Antibody Fv design against the RimM PRC barrel domain-containing protein

The target is the ribosome maturation factor RimM PRC barrel domain-containing protein from unclassified Lachnospiraceae.

Target sequence: MIGMHVFTEDGTEFGTLRDVLETGANDVYIIDTTDGKEVLVPAIKQCILNVDIEEQKMTIHLLEGLV

Starting Fv, with heavy (HC) and light (LC) chains each numbered sequentially: VH: EVQLVQSGAEVKKPGSSVKVSCKASGYTGRIMPIHWVRQAPGQSLEWIGYIILNIDIKDYNQKFKNRATLTVDNPTNTAYMELSSLRSEDTAFYYCVNLIKDEDYWGQGTLVTVSS VL: DIQLTQSPSTLSASVGDRVTITCRASESISEENYSFLTWFQQKPGKAPKLLMYATSNLGSGVPSRFSGSGSGTEFTLTISSLQPDDFATYYCQQESLLLWSFGQGTKVEVK

This is the structural model for those sequences.
Amino acid sequence: MIGMHVFTEDGTEFGTLRDVLETGANDVYIIDTTDGKEVLVPAIKQCILNVDIEEQKMTIHLLEGLV
Amino acid sequence: EVQLVQSGAEVKKPGSSVKVSCKASGYTGRIMPIHWVRQAPGQSLEWIGYIILNIDIKDYNQKFKNRATLTVDNPTNTAYMELSSLRSEDTAFYYCVNLIKDEDYWGQGTLVTVSS
Amino acid sequence: DIQLTQSPSTLSASVGDRVTITCRASESISEENYSFLTWFQQKPGKAPKLLMYATSNLGSGVPSRFSGSGSGTEFTLTISSLQPDDFATYYCQQESLLLWSFGQGTKVEVK
């Protein structure tokens, strides 16, 4: 999964998955955005819409307040 | 199994700084979040902030943001918490903590005493 | 910033009593808010120990007399039949994207 390309649900490239973090809550995806920032995205079904292993693509929904 | 071992007790004067270390061992993952929590004698737990080993991402409780500095030395798997401009109210046990779902690992605690 | 308030602050009880501790949050705690409620137990002179995670799940090795429930802004920890080992201070804790908050604690002491 690390290095996977991350897109928002409208098809816009958002960034690249840098790492996956285990926490006391849900897992957290650490994403390096295309504009050079770091964003933490919760690995929950509401946020992680699709993971395509063959294409190395992930589609996410950004909850209000995450970006 | 994960173990967190902290540096020894410190006695400090007001206005000085203290730096507490937390060495992680038995960890096999790529990255590990280390939280810092303090507790004044007979008082409640208070969260200071977190830092992630091997990736150096961190954040702070706003209360401590101007006085606390979290750092890591990744080759030694050691996290550090530095607190500056010490006051008597900073006298507390300081813990490093890793929490993943149903498992928690706490350092043994470091007593920092601030007195004139 | 989610603030957690526990009640009562201190509770006197006897072995065998049913004990209920309340934790109230200033904002809703839910998976949709990527926020989770945890309970810790702490005995004098020791570090806290995980008791419950994700509201109602027992931590490793925790006896089944402990149970947790709640949603939204109100959560409870219940001890169905208090044992001598259960006299301790209990803290609720919230985590959201690695940010933590603690309740002020509830001390359960012998009557």
């Amino acid at each position: 999964m690390i290095g996977m390309h991350v897109f928002t649900e409208d098809g816009t490239e958002f960034g690249t998955l840098r790492d996956v973090l285990e926490t006391g809550a849900n897992d957290v995806y650490i994403i390096d955005t295309t504009d050079g920032k770091e964003v933490l995205v919760p690995a929950i079904k509401q946020c992680i819409l699709n993971v395509d292993i063959e294409e190395q693509k992930m589609t996410i929904h950004l909850l209000e307040g995450l970006v | 199994e994960v173990q967190l071992v902290q540096s020894g007790a410190e006695v400090k004067k007001p206005g000085s700084s203290v730096k507490v270390s937390c060495k992680a061992s038995g960890y096999t993952g790529r990255i590990m979040p280390i939280h810092w929590v303090r507790q004044a004698p007979g008082q409640s737990l208070e969260w200071i902030g977190y830092i992630i080993l091997n990736i150096d991402i961190k954040d702070y409780n706003q209360k401590f943001k101007n006085r606390a500095t979290l750092t890591v030395d990744n080759p030694t798997n050691t996290a550090y918490m530095e607190l500056s401009s010490l006051r008597s109210e900073d006298t507390a046990f300081y813990y490093c903590v890793n929490l993943i779902k149903d498992e928690d690992y706490w350092g043994q605690g470091t007593l920092v005493t601030v007195s004139s | 910033d989610i603030q957690l308030t526990q009640s009562p602050s201190t509770l006197s009880a006897s072995v065998g009593d049913r004990v209920t501790i309340t934790c109230r949050a200033s904002e809703s705690i839910s998976e949709e808010n990527y926020s989770f409620l945890t309970w810790f137990q702490q005995k004098p002179g020791k570090a806290p120990k995980l008791l419950m995670y994700a509201t109602s799940n027992l931590g490793s090795g925790v006896p089944s007399r402990f149970s947790g429930s709640g949603s939204g802004t109100e959560f409870t920890l219940t001890i169905s039949s208090l044992q001598p080992d259960d006299f301790a201070t209990y803290y609720c804790q919230q985590e959201s994207l690695l940010l933590w908050s603690f309740g002020q604690g509830t001390k359960v002491e012998v009557k």

All structures and binding effects described here are computed predictions, not laboratory measurements.

The first candidate combines LC Phe36Gln and LC Leu97Phe, and predicted affinity falls relative to the starting design, which remains the template, the best design so far. In CDR-L3, Phe97 keeps target Val28 and Pro42 and adds Leu40 and Leu66. In CDR-L1, Gln36 keeps target Ala25 but loses Asn26. The wider hydrophobic contact may fail to offset the lost ring, though the two effects cannot be separated.

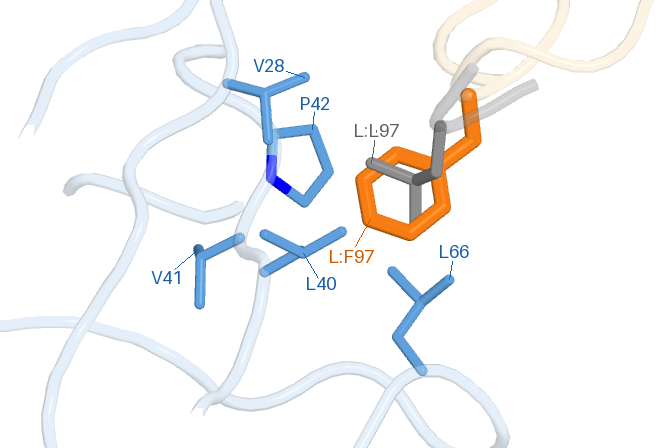
LC Leu97Phe, with the old side chain gray, the new one orange, and target residues including Val28, Leu40, Pro42 and Leu66 blue. Dashes in these pictures mark polar contacts in a single prediction; the text goes by what most predictions agree on, which may be fewer bonds.

HC Ile52Lys is predicted to be strongly deleterious. This CDR-H2 isoleucine rests against target Leu21, and with lysine the complex cannot be placed reliably. The likely cause is the cost of bringing a charge into a hydrophobic contact.

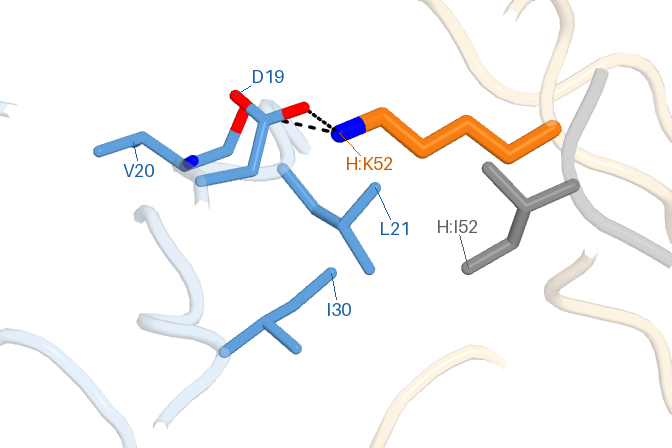
HC Ile52Lys near target Asp19, Val20, Leu21 and Ile30.

LC Tyr34Thr is predicted to be neutral and is not adopted. The CDR-L1 tyrosine lies against target Pro42, Leu63 and Leu66, while threonine reaches only Pro42. The ring's contacts with the two leucines apparently bring little net benefit.

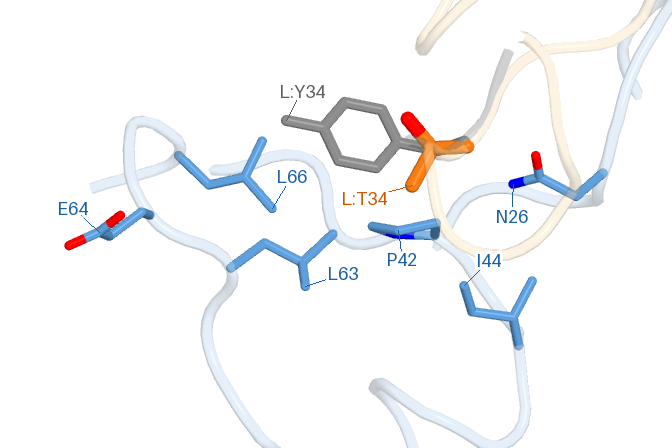
LC Tyr34Thr near target Pro42, Leu63 and Leu66.

With HC Arg30Phe and LC Leu98Tyr, predicted affinity decreases sharply. In the template, HC Arg30 forms a salt bridge with target Asp19 and touches Ile2, while LC Leu98 meets target Leu21 and Thr23. The candidate has no dependable binding geometry, so lost charge pairing and crowding by the rings are only possible explanations.

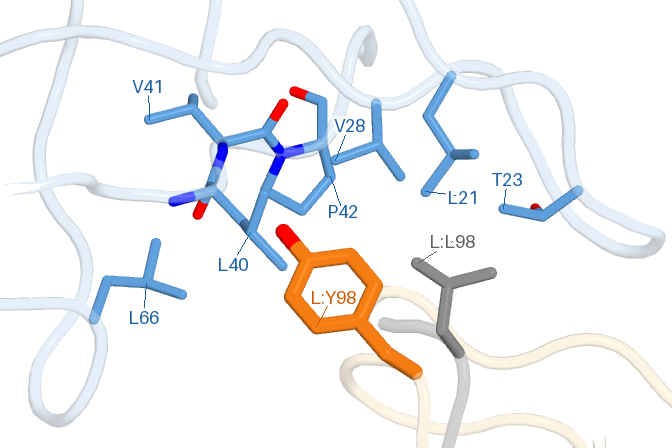
LC Leu98Tyr near target Leu21, Thr23, Val28 and Leu40.

The pairing of HC Arg30Lys and LC Glu32Gly is inferior by the score. Lysine preserves the charge but holds neither target Asp19 nor Ile2, and glycine only grazes target Gln46, which the glutamate contacted. Positive charge alone may be insufficient at HC 30, although the glycine could also be responsible.

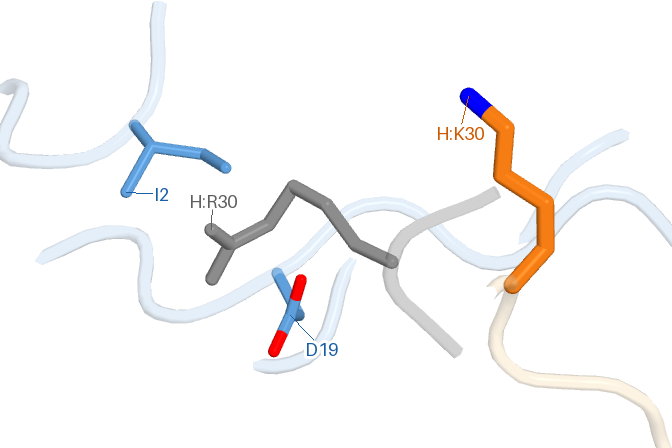
HC Arg30Lys near target Ile2 and Asp19.

HC Ile52Val, Ile55Asp and Ile100Leu, together with LC Leu98Pro, are predicted to diminish binding. HC Val52 and Leu100 retain target Leu21 and Glu22, respectively. HC Asp55 exchanges packing against target Arg18 and Ile30 for a salt bridge to Arg18, but sits near target Asp19, where repulsion may cancel the gain. LC Pro98 only brushes the leucine's former partners.

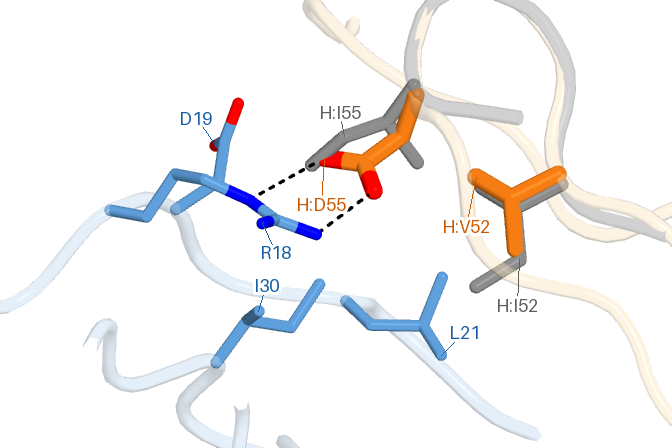
HC Ile55Asp and Ile52Val near target Arg18, Asp19, Leu21 and Ile30.

When HC Ile55Val accompanies LC Leu98Ser, predicted affinity decreases. Both remove nonpolar surface, the first beside target Arg18 and Ile30 and the second beside target Leu21 and Thr23. The modelled complex is too uncertain to show which matters.

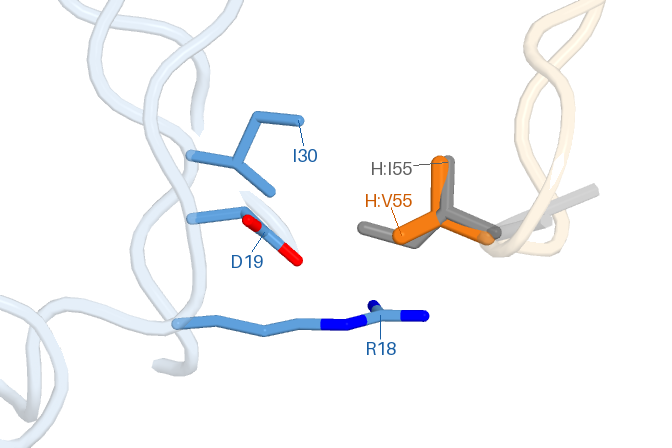
HC Ile55Val near target Arg18, Asp19 and Ile30.

A candidate carrying HC Arg30Lys and Tyr50Val with LC Glu31Trp and Glu32Asn is inferior by the score. LC Trp31 covers target Pro42, Ile44 and Leu63, but LC Tyr34 loses Pro42 and Leu63, so one ring may simply displace another. LC Asn32 keeps target Gln46, HC Val50 gives up a marginal contact with target Leu40, and HC Lys30 again finds no stable partner.

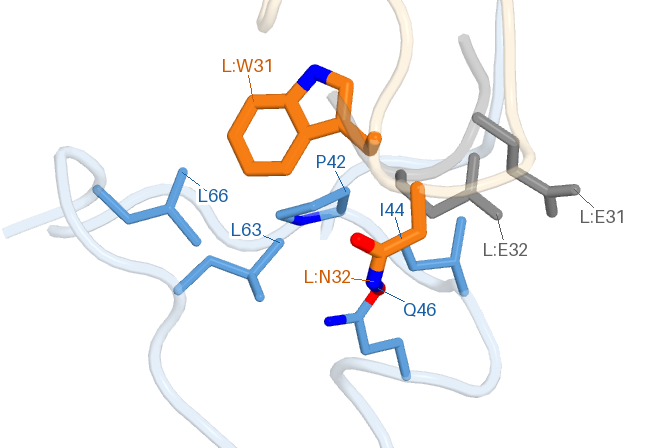
LC Glu31Trp and Glu32Asn near target Pro42, Ile44, Gln46 and Leu63.

HC Arg30Tyr with HC Ile57Tyr is predicted to be deleterious. Tyr30 offers no lasting contact in place of the salt bridge, and Tyr57 meets target Leu40 instead of Ile30 and Glu38. HC Ile55 also loses target Arg18, suggesting that the larger ring disturbs the fit of CDR-H2.

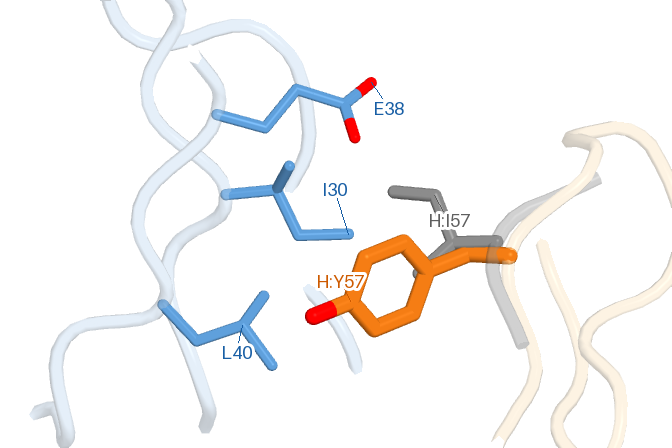
HC Ile57Tyr near target Ile30, Glu38 and Leu40.

With LC Tyr34Gly, predicted affinity rises, and this candidate becomes the template. The ring's contacts with target Pro42, Leu63 and Leu66 give way to glancing ones with Ala25, Asn26 and Ile44. LC Leu97 gains target Leu40, while LC Phe36 loses target Asn26 and HC Arg30 loses target Ile2. Contacts alone do not explain the gain. Since threonine was neutral, glycine's backbone freedom or lack of a side chain may let the loop settle better.

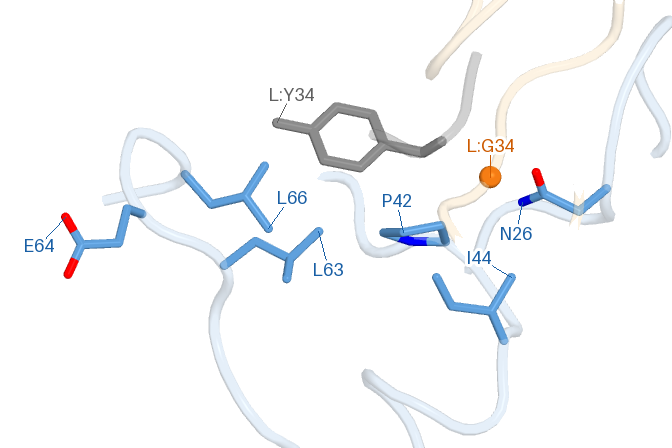
LC Tyr34Gly near target Asn26, Pro42, Ile44, Leu63 and Leu66.

HC Ile31Ser and LC Asn33Tyr together are predicted to boost binding, and both enter the template. HC Ser31 replaces packing against target Asp19 and Leu21 with a hydrogen bond to Asp19, plausibly a better match for a carboxylate. HC Arg30 moves its salt bridge from target Asp19 to Glu22. LC Tyr33 lies against target Gln46, which asparagine hardly reached, LC Glu32 gains a hydrogen bond to the same residue, and LC Phe36 recovers target Asn26. Either chain could supply the benefit.

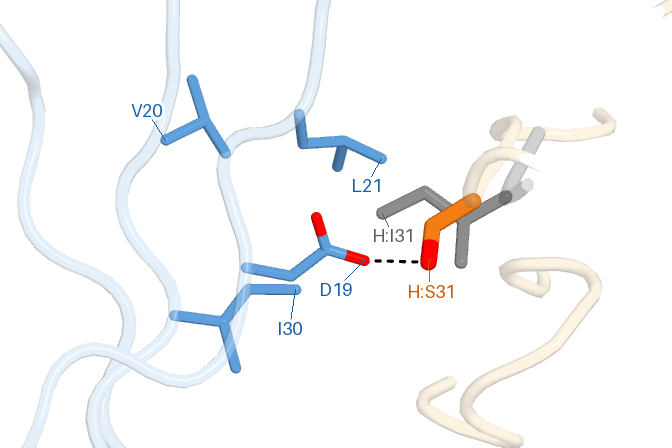
HC Ile31Ser near target Asp19, Val20 and Leu21.

With HC Arg30Asn and Ile100Gln plus LC Tyr33Ile and Leu97Arg, predicted affinity falls steeply. LC Arg97 leaves the hydrophobic patch of target Val28, Leu40 and Pro42, probably a poor setting for a charge, and meets only Leu66. HC Asn30 loses the salt bridge to target Glu22, although HC Gln100 still touches that residue. The contacts of LC 32 and 33 with target Gln46 also lapse, so the damage may have several sources.

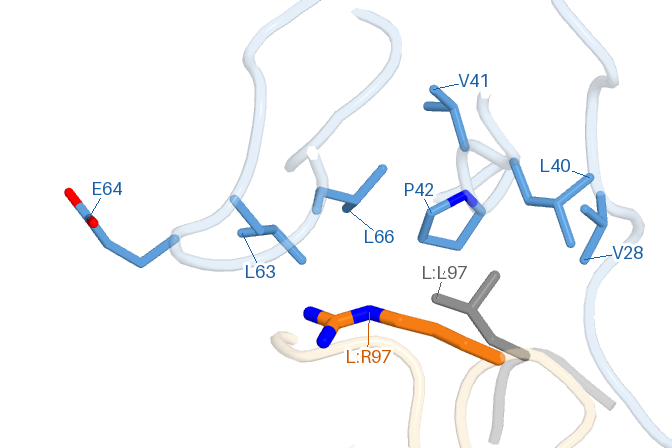
LC Leu97Arg near target Val28, Leu40, Pro42 and Leu66.

The combination of HC Ser31Pro, Met32Gly and Ile100Leu with LC Leu97Ile is far inferior by the score. Proline removes the hydrogen bond to target Asp19, HC Pro33 loses target Leu21, and HC Arg30 swings back to target Asp19, suggesting that the adjacent proline and glycine reshape CDR-H1. LC Ile97 trades target Val28 for Leu66, while HC Leu100 keeps target Glu22.

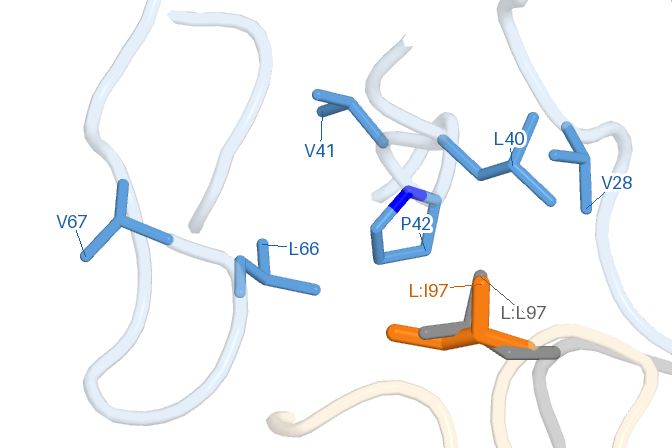
LC Leu97Ile near target Val28, Leu40, Pro42 and Leu66.

With HC Ile55Val, Ile57Leu, Ile100Val and Asp102Pro, predicted affinity increases, and all four join the template. Val55 keeps target Arg18 and Ile30 but releases Asp19, Leu57 exchanges target Ile30 for Leu40 while keeping Glu38, and Val100 stays on target Glu22. Nearby, HC Arg30 gains a hydrogen bond to the target Val20 backbone, and HC Ser31 engages target Asp19 more fully. HC 102 has no consistent contact before or after, so any effect of proline is presumably indirect, perhaps through stiffening CDR-H3. No single substitution can take the credit.

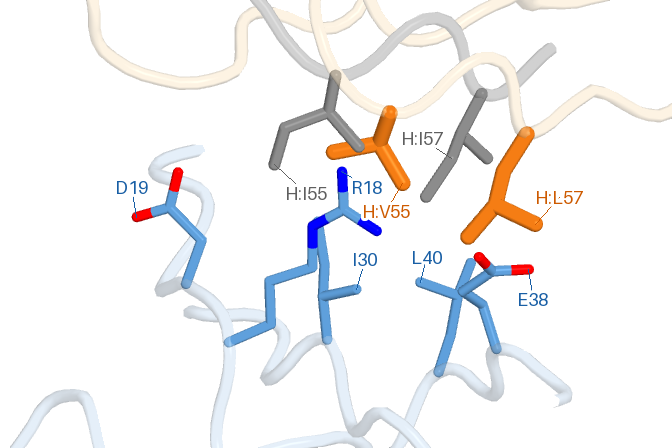
HC Ile55Val and Ile57Leu near target Arg18, Ile30, Glu38 and Leu40.

LC Phe36Leu is predicted to diminish binding. Like glutamine earlier, leucine keeps target Ala25 but loses Asn26. A broad aromatic face seems to suit this target loop, although the Asn26 contact may not be the whole reason, since it also lapsed with LC Tyr34Gly.

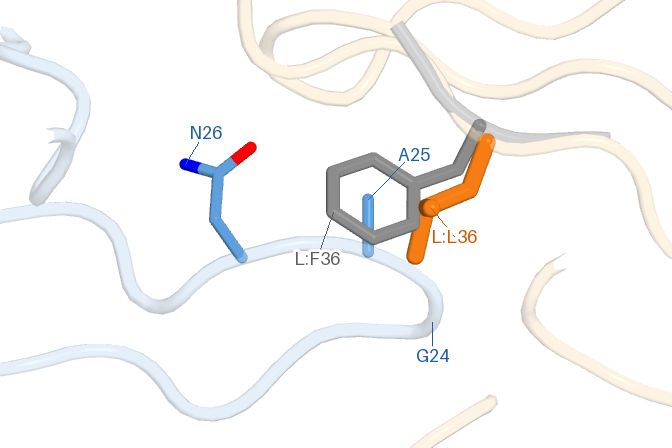
LC Phe36Leu near target Gly24, Ala25 and Asn26.

HC Arg30Tyr and Ser31Trp, combined with LC Glu32Tyr and Leu97Gln, are predicted to be severely deleterious. No trustworthy arrangement of the complex emerges. Three bulky rings replace residues that made polar bonds to target Asp19, Val20, Glu22 and Gln46, and an amide replaces the leucine on the hydrophobic patch. Any of these could contribute.

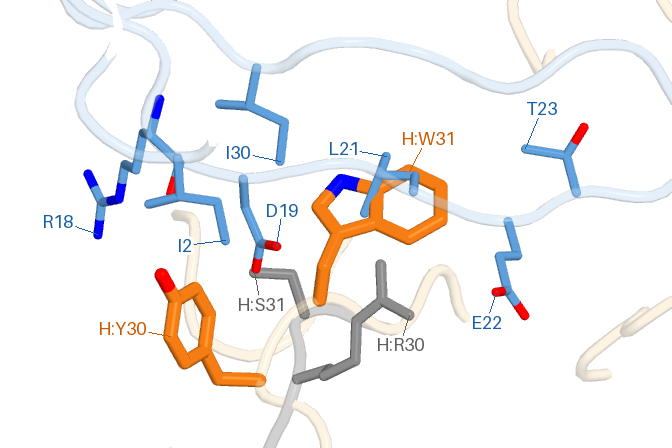
HC Ser31Trp and Arg30Tyr, laid onto the template's pose, near target Asp19, Leu21 and Glu22.

HC Val100Ile is predicted to be neutral, so the template keeps valine. Both side chains rest against target Glu22, and the extra carbon finds no new partner. This reversal suggests that the earlier four-substitution gain came mainly from the other three.

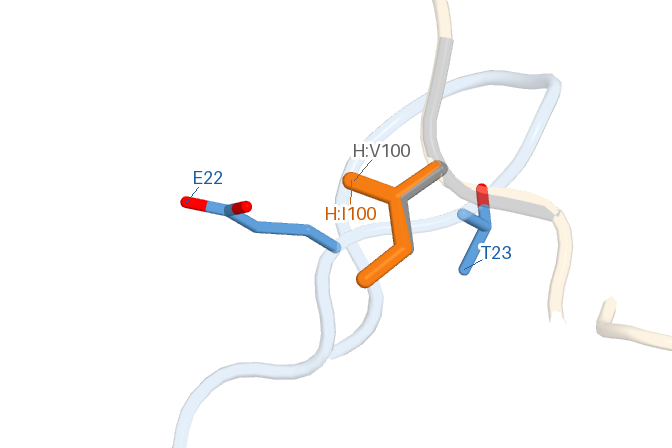
HC Val100Ile near target Glu22 and Thr23.

The best design overall carries HC Ile31Ser, Ile55Val, Ile57Leu, Ile100Val and Asp102Pro with LC Asn33Tyr and Tyr34Gly. It is far superior to the start by the score, and its interface is modelled with confidence.

Final sequence: VH: EVQLVQSGAEVKKPGSSVKVSCKASGYTGRSMPIHWVRQAPGQSLEWIGYIILNVDLKDYNQKFKNRATLTVDNPTNTAYMELSSLRSEDTAFYYCVNLVKPEDYWGQGTLVTVSS VL: DIQLTQSPSTLSASVGDRVTITCRASESISEEYGSFLTWFQQKPGKAPKLLMYATSNLGSGVPSRFSGSGSGTEFTLTISSLQPDDFATYYCQQESLLLWSFGQGTKVEVK

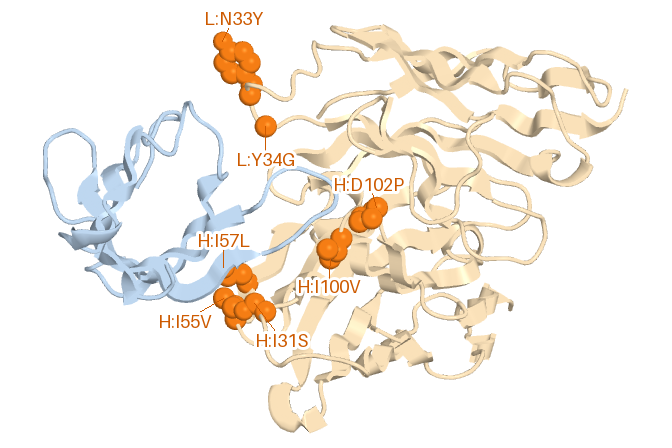
The final complex, with the target pale blue, the binder pale orange and side chains that differ from the start as orange spheres.

The predictions favor polar partners for target Asp19 and Glu22, supplied by serine at HC 31 and arginine at HC 30. Every candidate replacing that arginine fares worse, though each also carries other substitutions. They favor aliphatic residues at HC 52, 55 and 57, facing target Arg18, Leu21, Ile30, Glu38 and Leu40. In CDR-H3, HC Leu99 and Lys101 form backbone hydrogen bonds with target Gly24 and Thr23, and either valine or isoleucine serves between them.

On the light chain, the predictions favor leucine at LC 97 against target Val28, Leu40 and Pro42, leucine at LC 98 beside target Thr23, and phenylalanine at LC 36 over target Ala25 and Asn26. LC Glu95 bonds to the target Gly24 backbone, LC Glu32 bonds to target Gln46, and glycine is preferred at LC 34. The clearest things to avoid are lysine at HC 52 and loss of the ring at LC 36. Combined substitutions also argue against polar or charged residues at LC 97, aromatics at HC 30 and 31, and proline at HC 31. Extra contact from a larger side chain does not by itself raise predicted affinity.